# Fitting a minibinder to the helices and loops of a DUF5082 protein

This site poses a problem of mixed chemistry. Its helices place greasy side chains beside charged ones, while a loop offers polar backbone groups. A binder has to cover nonpolar surface without leaving polar atoms cut off from both water and a partner.

The target is a DUF5082 domain-containing protein from Bacillota: MGRAEIQAEINEINQSISSLTTEIDKFVEIKKSLTSFPTTISYVLVSDENIKSGYNLAGKKYSEQTTSEQELLKNLKRDFNTKIDNVSEKVSKKIQELEEEKSDLAIRKFLLGIDLLATKE

The starting design is a helical minibinder of 72 residues: QFKKDARKLLKLLRERAKETGSVDPIPILKQLRDRYKGLLKILEKAGDYDEDLQEAEEEVKEAIEEFEEILN

Backbone model:
């Protein structure tokens, strides 16, 4: 491989590294959005205190119904949090794959740089 | 399981509303739906760059549709 061909490949690698860097930055920002996403859900039955004191829902039936509602809400919150965790893991894997590809290209570019120094024609 | 839990929660909240006249189940389910809509926006950005996330995007879209069906 001559000097012109070595330099052309180095130039192509530089373009690929630049494109990978941009793509990595976009996924890093997506990861930040996922990790900062609010996971709490405010849940207040309308005036729980008023319901208990003002209506015939006090006691065991009200307690059992409230417990069921809280458990179902907890399950829906868990489902949402699981979806966030799954997506976040996939994004992290993508970032890792791109970083590895970028690292491989950087190594190839270094070796081509050595070849360029050793090549006369 | 998600759809079953959401429907059961709405049913229980509506039964409480009938007995008390003061419970409104809609804000709770709207808050959950809005959280899924926020996640969908993030996934749409990611999907522009990676097809592997399209399955997660579709799952979130389905959850939003189920909330809309329950709320309407």
């Amino acid at each position: 491989m001559g000097r012109a061909e070595i330099q052309a490949e180095i130039n192509e690698i530089n373009q690929s590294i630049s494109s990978l860097t941009t793509e990595i930055d976009k996924f890093v920002e997506i990861k930040k959005s996922l990790t900062s996403f609010p996971t709490t859900i405010s849940y207040v039955l309308v005036s729980d205190e008023n319901i208990k004191s003002g209506y015939n829902l006090a006691g065991k039936k009200y307690s059992e119904q409230t417990t069921s509602e809280q458990e179902l809400l907890k399950n829906l919150k868990r489902d949402f949090n699981t979806k966030i965790d799954n997506v976040s893991e996939k994004v992290s894997k993508k970032i890792q794959e791109l970083e590895e590809e970028k690292s491989d290209l950087a190594i190839r570019k270094f070796l081509l740089g050595i070849d360029l120094l050793a090549t006369k024609e | 399981q998600f759809k079953k839990d959401a429907r059961k929660l709405l049913k229980l909240l509506r039964e409480r509303a009938k007995e008390t006249g003061s419970v409104d189940p809609i804000p709770i389910l709207k808050q959950l739906r809005d959280r899924y809509k926020g996640l969908l926006k993030i996934l749409e950005k990611a999907g522009d760059y990676d097809e592997d996330l399209q399955e997660a995007e579709e799952e979130v879209k389905e959850a939003i549709e189920e909330f809309e069906e329950i709320l309407n």

Structures and binding outcomes alike are in silico predictions, not measurements. Every change is made in the binder, and each step is compared with the baseline, the best design so far. Changes carry forward only when a step sets a new baseline.

## Step 1

What does Leu32Phe do in the binder's second helix?

Prediction: Computed binding goes up, setting a new baseline. Leucine touches only target Leu76, whereas phenylalanine also reaches Ile41, Leu73 and Lys77. The larger ring probably fills a mostly nonpolar space between loop and helix.

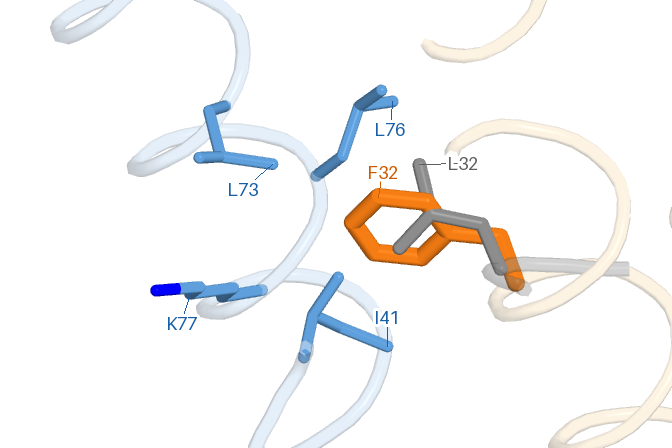
Leu32Phe is shown with the old side chain gray, the new one orange, and target Ile41, Leu73, Leu76 and Lys77 blue. Only one of the repeated predictions is pictured each time, with dashes for its possible hydrogen bonds; a bond that most other predictions lack is treated as absent in the text.

## Step 2

How do Leu39Val and Ala46Val in helix 2 fare with Asp52Trp in helix 3?

Prediction: Computed binding goes down. On the target, position 39 adds Phe37, position 46 settles against Phe27 and Ile30, and the tryptophan adds Val91 and Lys94. These gains do not explain the decline.

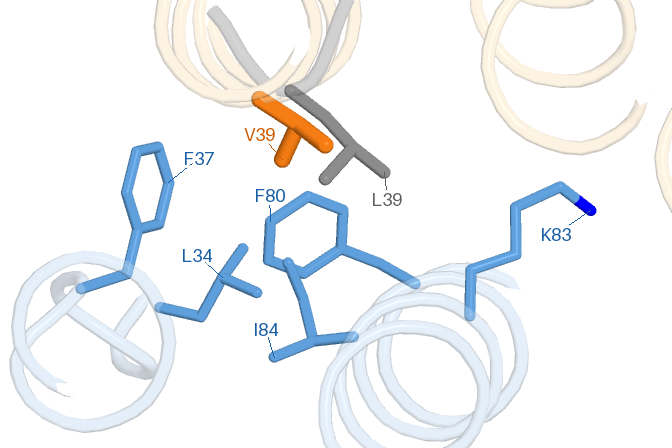
Leu39Val appears beside target Phe37, Phe80 and Ile84.

## Step 3

What follows when Arg35Phe and Leu39Tyr put rings on helix 2?

Prediction: The pair is predicted to be damaging. Binder position 35 still lies along the target loop but loses its hydrogen bond to the Thr40 backbone, while the tyrosine adds target Phe37. The lost bond may matter, though neither change is isolated.

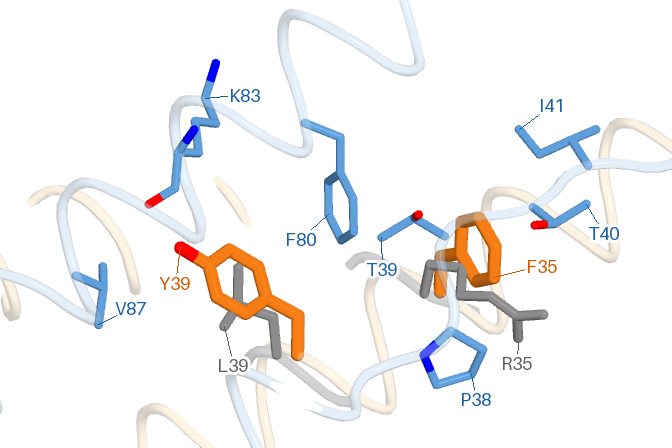
Arg35Phe and Leu39Tyr are drawn with target Thr40, Ile41 and Phe80.

## Step 4

Does Ser22Thr, in a binder loop, alter the outcome?

Prediction: It is predicted to be tolerated, with no clear gain, so the baseline stays. Serine has no lasting partner, and threonine meets target Val46, a contact perhaps too small to matter.

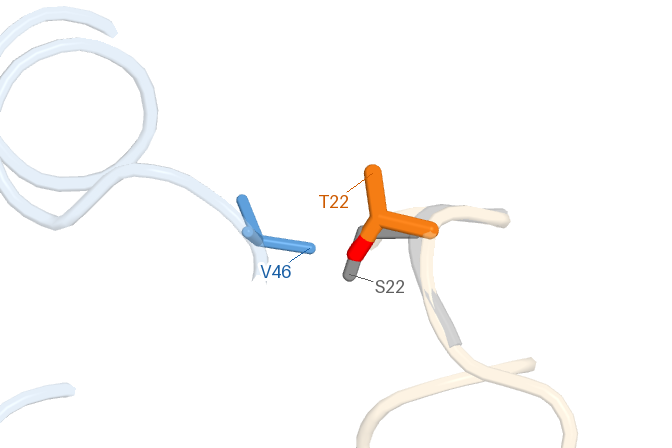
Ser22Thr is shown near target Val46.

## Step 5

What comes of Leu39Trp in helix 2 and Tyr49Trp in the following loop?

Prediction: Computed binding goes down. Binder Trp39 adds target Phe37 and Lys83, while binder Trp49 gives up a hydrogen bond to target Lys26 and reaches Lys90 and Lys94. Binder Tyr36 loses target Lys83, so the added bulk may displace neighbours.

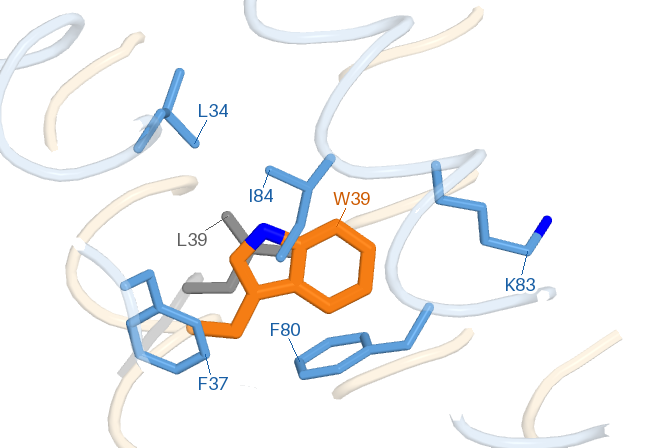
Leu39Trp appears among target Phe37, Phe80, Lys83 and Ile84.

## Step 6

How do Arg35Glu and Gly38Val in helix 2 combine with Leu53Lys in helix 3?

Prediction: They are predicted to be severely damaging. Glutamate loses target Pro38 and the Thr40 backbone bond, lysine loses leucine's contact with target Val91, and valine rests on target Phe37. Glutamate normally cannot donate a hydrogen bond to a backbone carbonyl, which may be part of the cost.

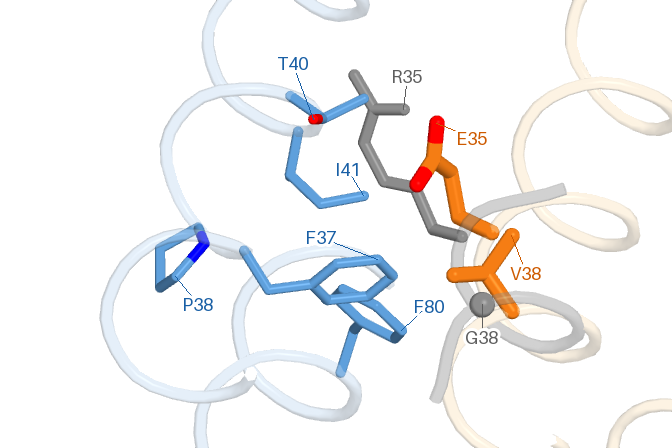
Arg35Glu and Gly38Val are shown with target Phe37, Pro38 and Thr40.

## Step 7

What happens with Asp5Pro and Arg16Ile in helix 1, plus Gln31Asn in helix 2?

Prediction: Computed binding goes down sharply, and the binder can no longer be placed reliably. In the baseline, the aspartate touches target Leu72, the arginine bonds to target Thr66 and Glu69, and the glutamine bonds to the backbone of target Ser42. Proline may distort the helix and those polar links may break, but the cause is uncertain.

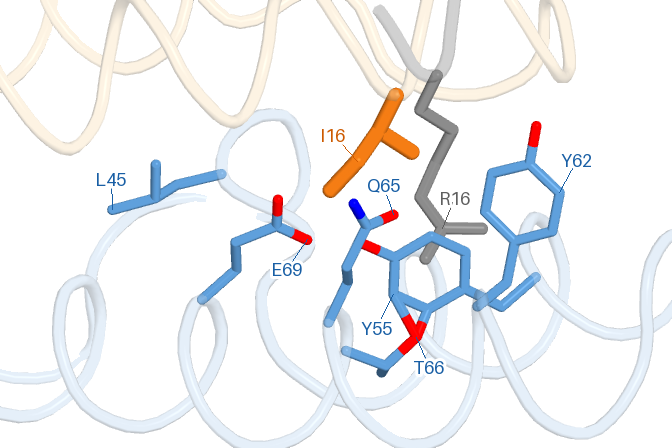
Arg16Ile is drawn with target Tyr62, Thr66 and Glu69.

## Step 8

How does the design respond to Leu9Ile and Leu13Phe in helix 1?

Prediction: Computed binding holds level, and neither is kept. Binder position 9 retains target Leu72 and trades Glu69 for Leu73 and Leu76, while position 13 still meets target Glu69. The packing seems rearranged without net benefit.

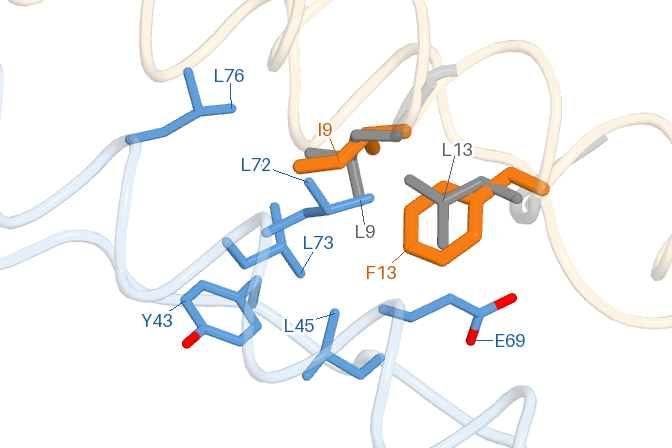
Leu9Ile and Leu13Phe appear with target Glu69, Leu72, Leu73 and Leu76.

## Step 9

What results from pairing the loop change Val23Leu with Arg35Glu?

Prediction: This is predicted to be damaging. Binder position 23 loses only a glancing contact, but glutamate again loses the bond to target Thr40, along with Phe37 and Pro38. The repeat suggests that an acid suits this target loop poorly.

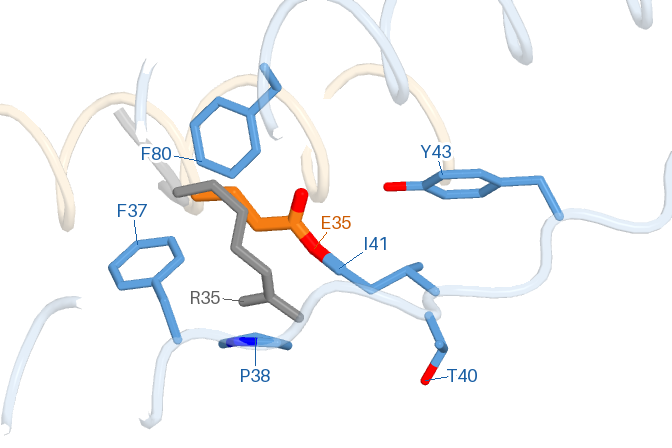
Arg35Glu is shown beside target Phe37, Pro38, Thr40 and Phe80.

## Step 10

Where do Leu13Phe, Val23Ala and Phe32His take the design?

Prediction: Computed binding goes down. Histidine keeps target Leu76 but loses Ile41, Leu73 and Lys77, while contacts at binder positions 13 and 23 hardly shift. The smaller, more polar ring is the likeliest cause, consistent with step 1.

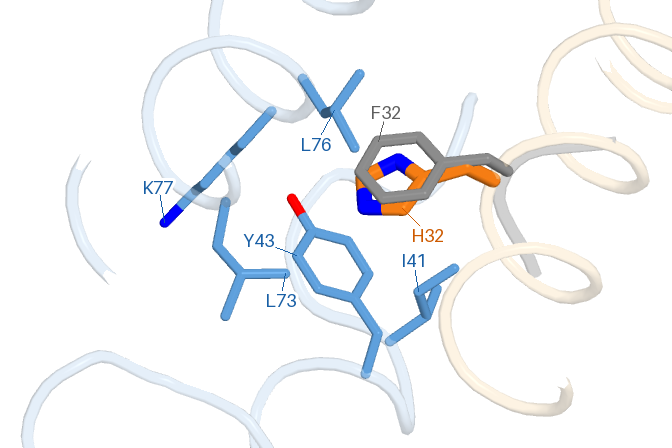
Phe32His appears among target Ile41, Leu73, Leu76 and Lys77.

## Step 11

What do Leu12Ile and Arg16Lys in helix 1 do alongside Glu59Asp in helix 3?

Prediction: They are predicted to be tolerated, leaving the baseline in place. Lysine preserves the hydrogen bond to target Thr66 and the salt bridge to Glu69, suggesting that either cation serves. Isoleucine keeps only target Ser68, and aspartate gives up a marginal contact.

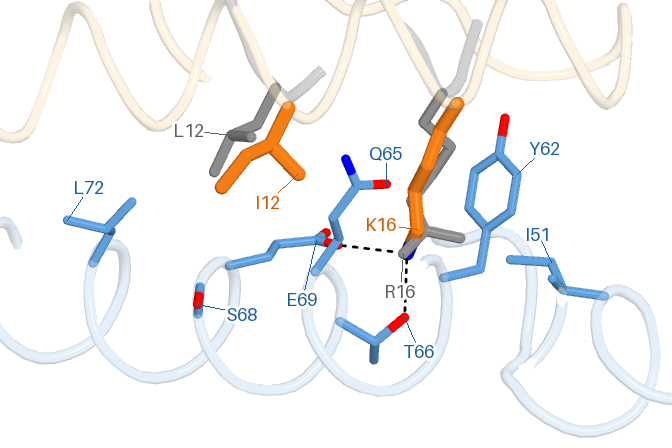
Arg16Lys and Leu12Ile are drawn with target Thr66, Ser68 and Glu69.

## Step 12

How do Arg35His and Tyr36Phe in helix 2 fare with Asp52Ser in helix 3?

Prediction: The set is predicted to be damaging. Histidine keeps the bond to target Thr40 but loses Phe37 and Pro38. Phenylalanine loses target Lys83, and serine loses target Lys90, so the cost may be shared.

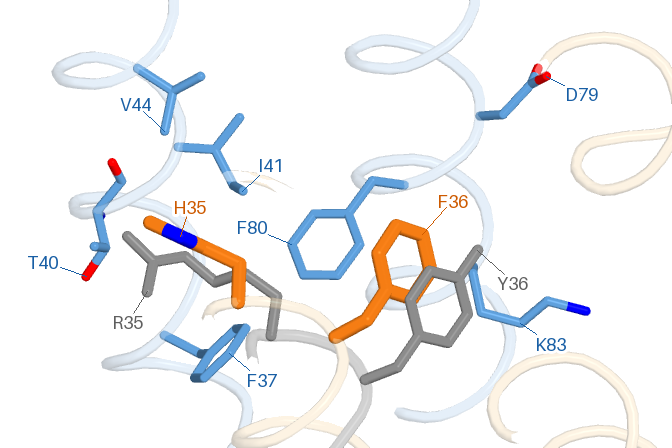
Arg35His and Tyr36Phe are shown with target Thr40, Phe80 and Lys83.

## Step 13

What is the effect of Lys8Ala in helix 1?

Prediction: Computed binding is essentially unchanged, and the baseline stands. Alanine touches target Leu72 just as lysine does, so the charged tip appears dispensable.

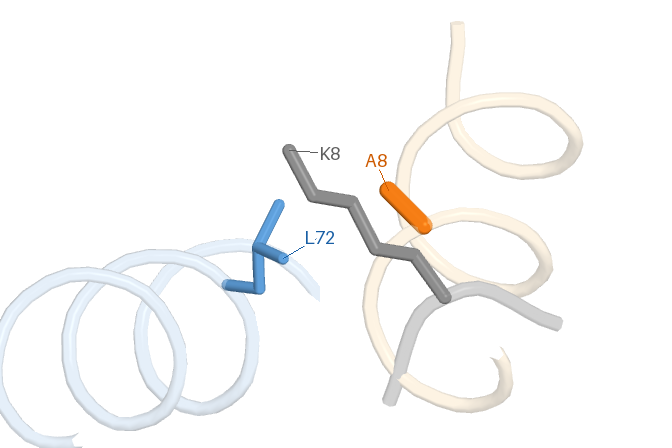
Lys8Ala appears next to target Leu72.

## Step 14

What does Ile42Ser do in helix 2?

Prediction: Computed binding goes down. Isoleucine lies against target Ser33, Leu34 and Phe37, whereas serine only hydrogen-bonds to Ser33. That bond, which must compete with water, apparently cannot repay the lost nonpolar packing.

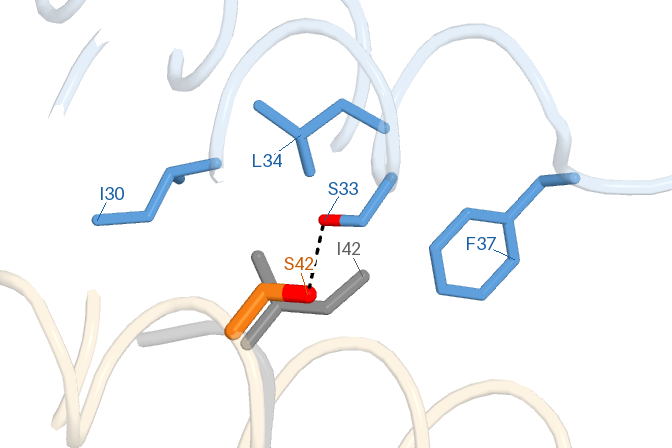
Ile42Ser is drawn with target Ser33, Leu34 and Phe37.

## Step 15

How does Tyr36Phe fare alone?

Prediction: Removing the hydroxyl is predicted to be damaging. Either ring touches target Phe80 and Lys83, so the direct contacts offer no explanation. Losses elsewhere, including binder Leu39's contact with target Phe80, hint at a shift in seating.

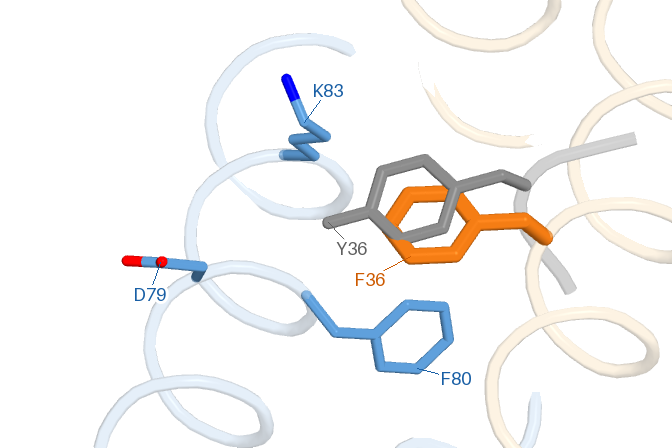
Tyr36Phe is shown beside target Asp79, Phe80 and Lys83.

## Step 16

What happens when Phe2Met in helix 1 accompanies Arg35Lys?

Prediction: The pair is predicted to be advantageous and joins the baseline. Lysine keeps the backbone bond to target Thr40 and adds one to Pro38, while methionine only brushes target Leu76, where phenylalanine rested. The compact ammonium group may fit the loop's carbonyls better, though the changes are not tested separately.

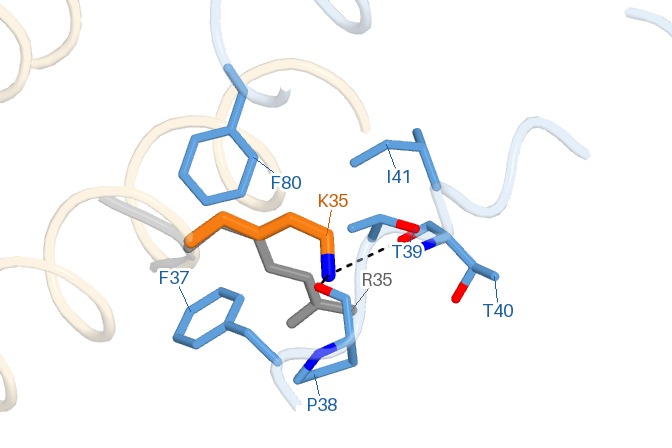
Arg35Lys appears with target Pro38, Thr39, Thr40 and Phe80.

## Step 17

Does the charge reversal Lys45Glu in helix 2 matter?

Prediction: It is predicted to be tolerated, but brings no clear gain and is not kept. Both side chains touch target Ile30, probably through their carbon stems, whatever the charge.

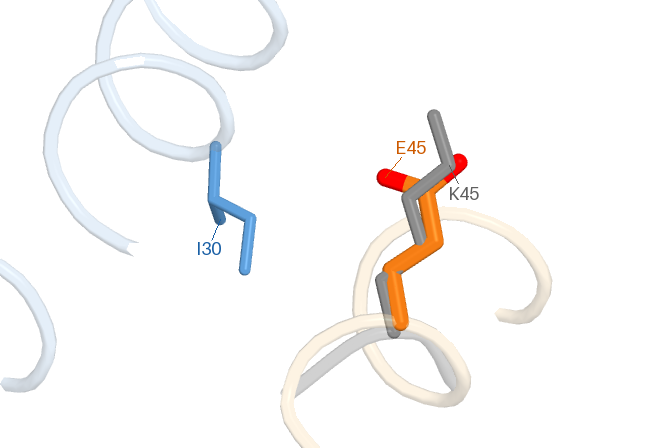
Lys45Glu is drawn near target Ile30.

## Step 18

What comes of Glu19Ile in helix 1, with Ile26Ala and Leu43Ile in helix 2?

Prediction: Computed binding goes up, and all three enter the baseline. Glutamate only grazes target Lys61 and Gln65, whereas binder Ile19 covers target Gly54, Tyr55 and Ala58. Binder Arg16 also gains a hydrogen bond to that tyrosine. Binder position 26 still lacks a steady partner and position 43 keeps target Val87, so the newly covered patch is a plausible but unproven cause.

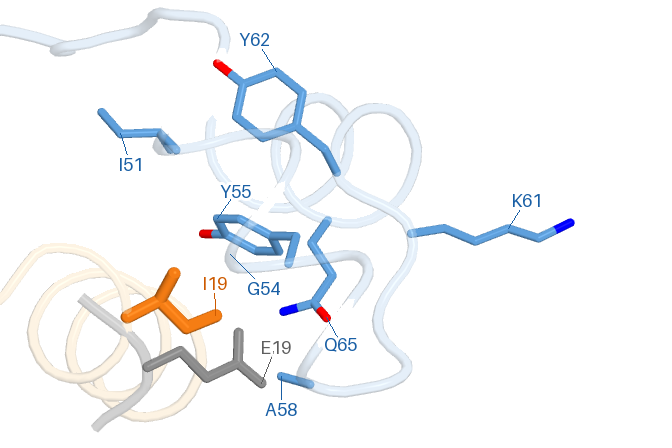
Glu19Ile is shown with target Gly54, Tyr55 and Ala58.

## Step 19

How do Leu29Gln and Ala46Ile in helix 2 combine with Ala56Asn in helix 3?

Prediction: They are predicted to be severely damaging. Isoleucine adds target Ile30 and Val91 but loses alanine's backbone bond to target Lys26. Glutamine loses a faint contact with target Leu76, and asparagine stays peripheral. The polar replacements might disturb the binder's own packing, but the contacts do not explain so large a fall.

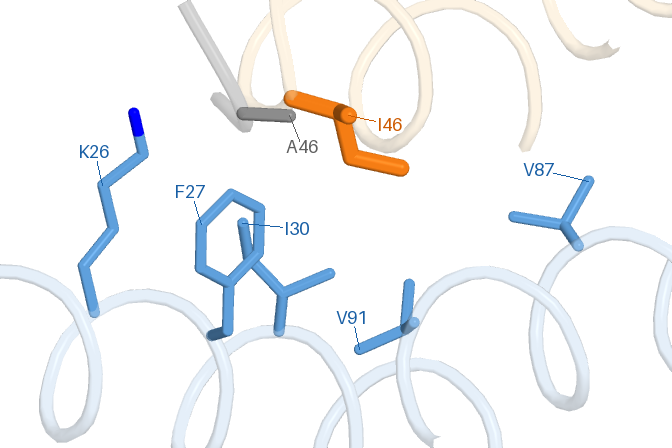
Ala46Ile appears among target Lys26, Phe27, Ile30 and Val91.

## The resulting design

The best design comes from step 18 and carries Phe2Met, Glu19Ile, Ile26Ala, Leu32Phe, Arg35Lys and Leu43Ile. Its computed binding is far above that of the start, and its interface is modelled with confidence.

Its sequence is: QMKKDARKLLKLLRERAKITGSVDPAPILKQFRDKYKGLLKIIEKAGDYDEDLQEAEEEVKEAIEEFEEILN

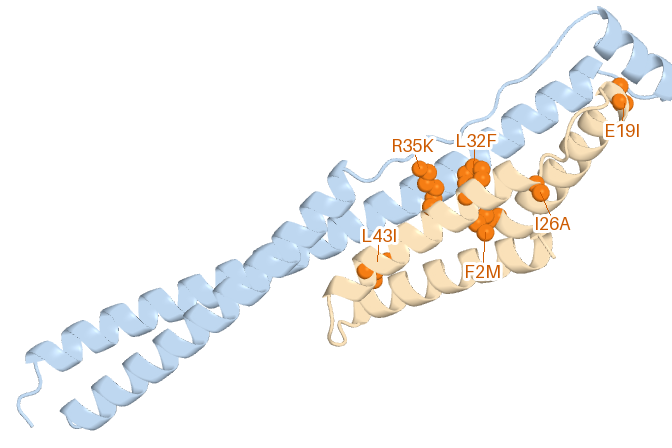
The whole complex shows the target in pale blue and the binder in pale orange, with side chains that differ from the start as orange spheres.

## What this target wants

The predictions favor a largely hydrophobic face on binder helix 2. Single changes give the firmest evidence: phenylalanine at 32 against target Ile41, Leu73 and Leu76, tyrosine at 36 against target Phe80, and isoleucine at 42 against target Leu34 and Phe37.

Combined changes suggest lysine at binder position 35 for the target loop's backbone, a cation at 16 for target Glu69, and isoleucine at 19 for the patch around target Tyr55. Binder positions 8 and 45 appear more permissive.

The predictions disfavor serine at binder position 42 and removal of the hydroxyl at 36. Less certainly, because other changes accompany them, they argue against an acid at 35, histidine at 32, proline in helix 1, valine or large rings at 39, and polar replacements for the leucines at 29 and 53. Across this site, they favor well-matched chemistry over simply adding contacts.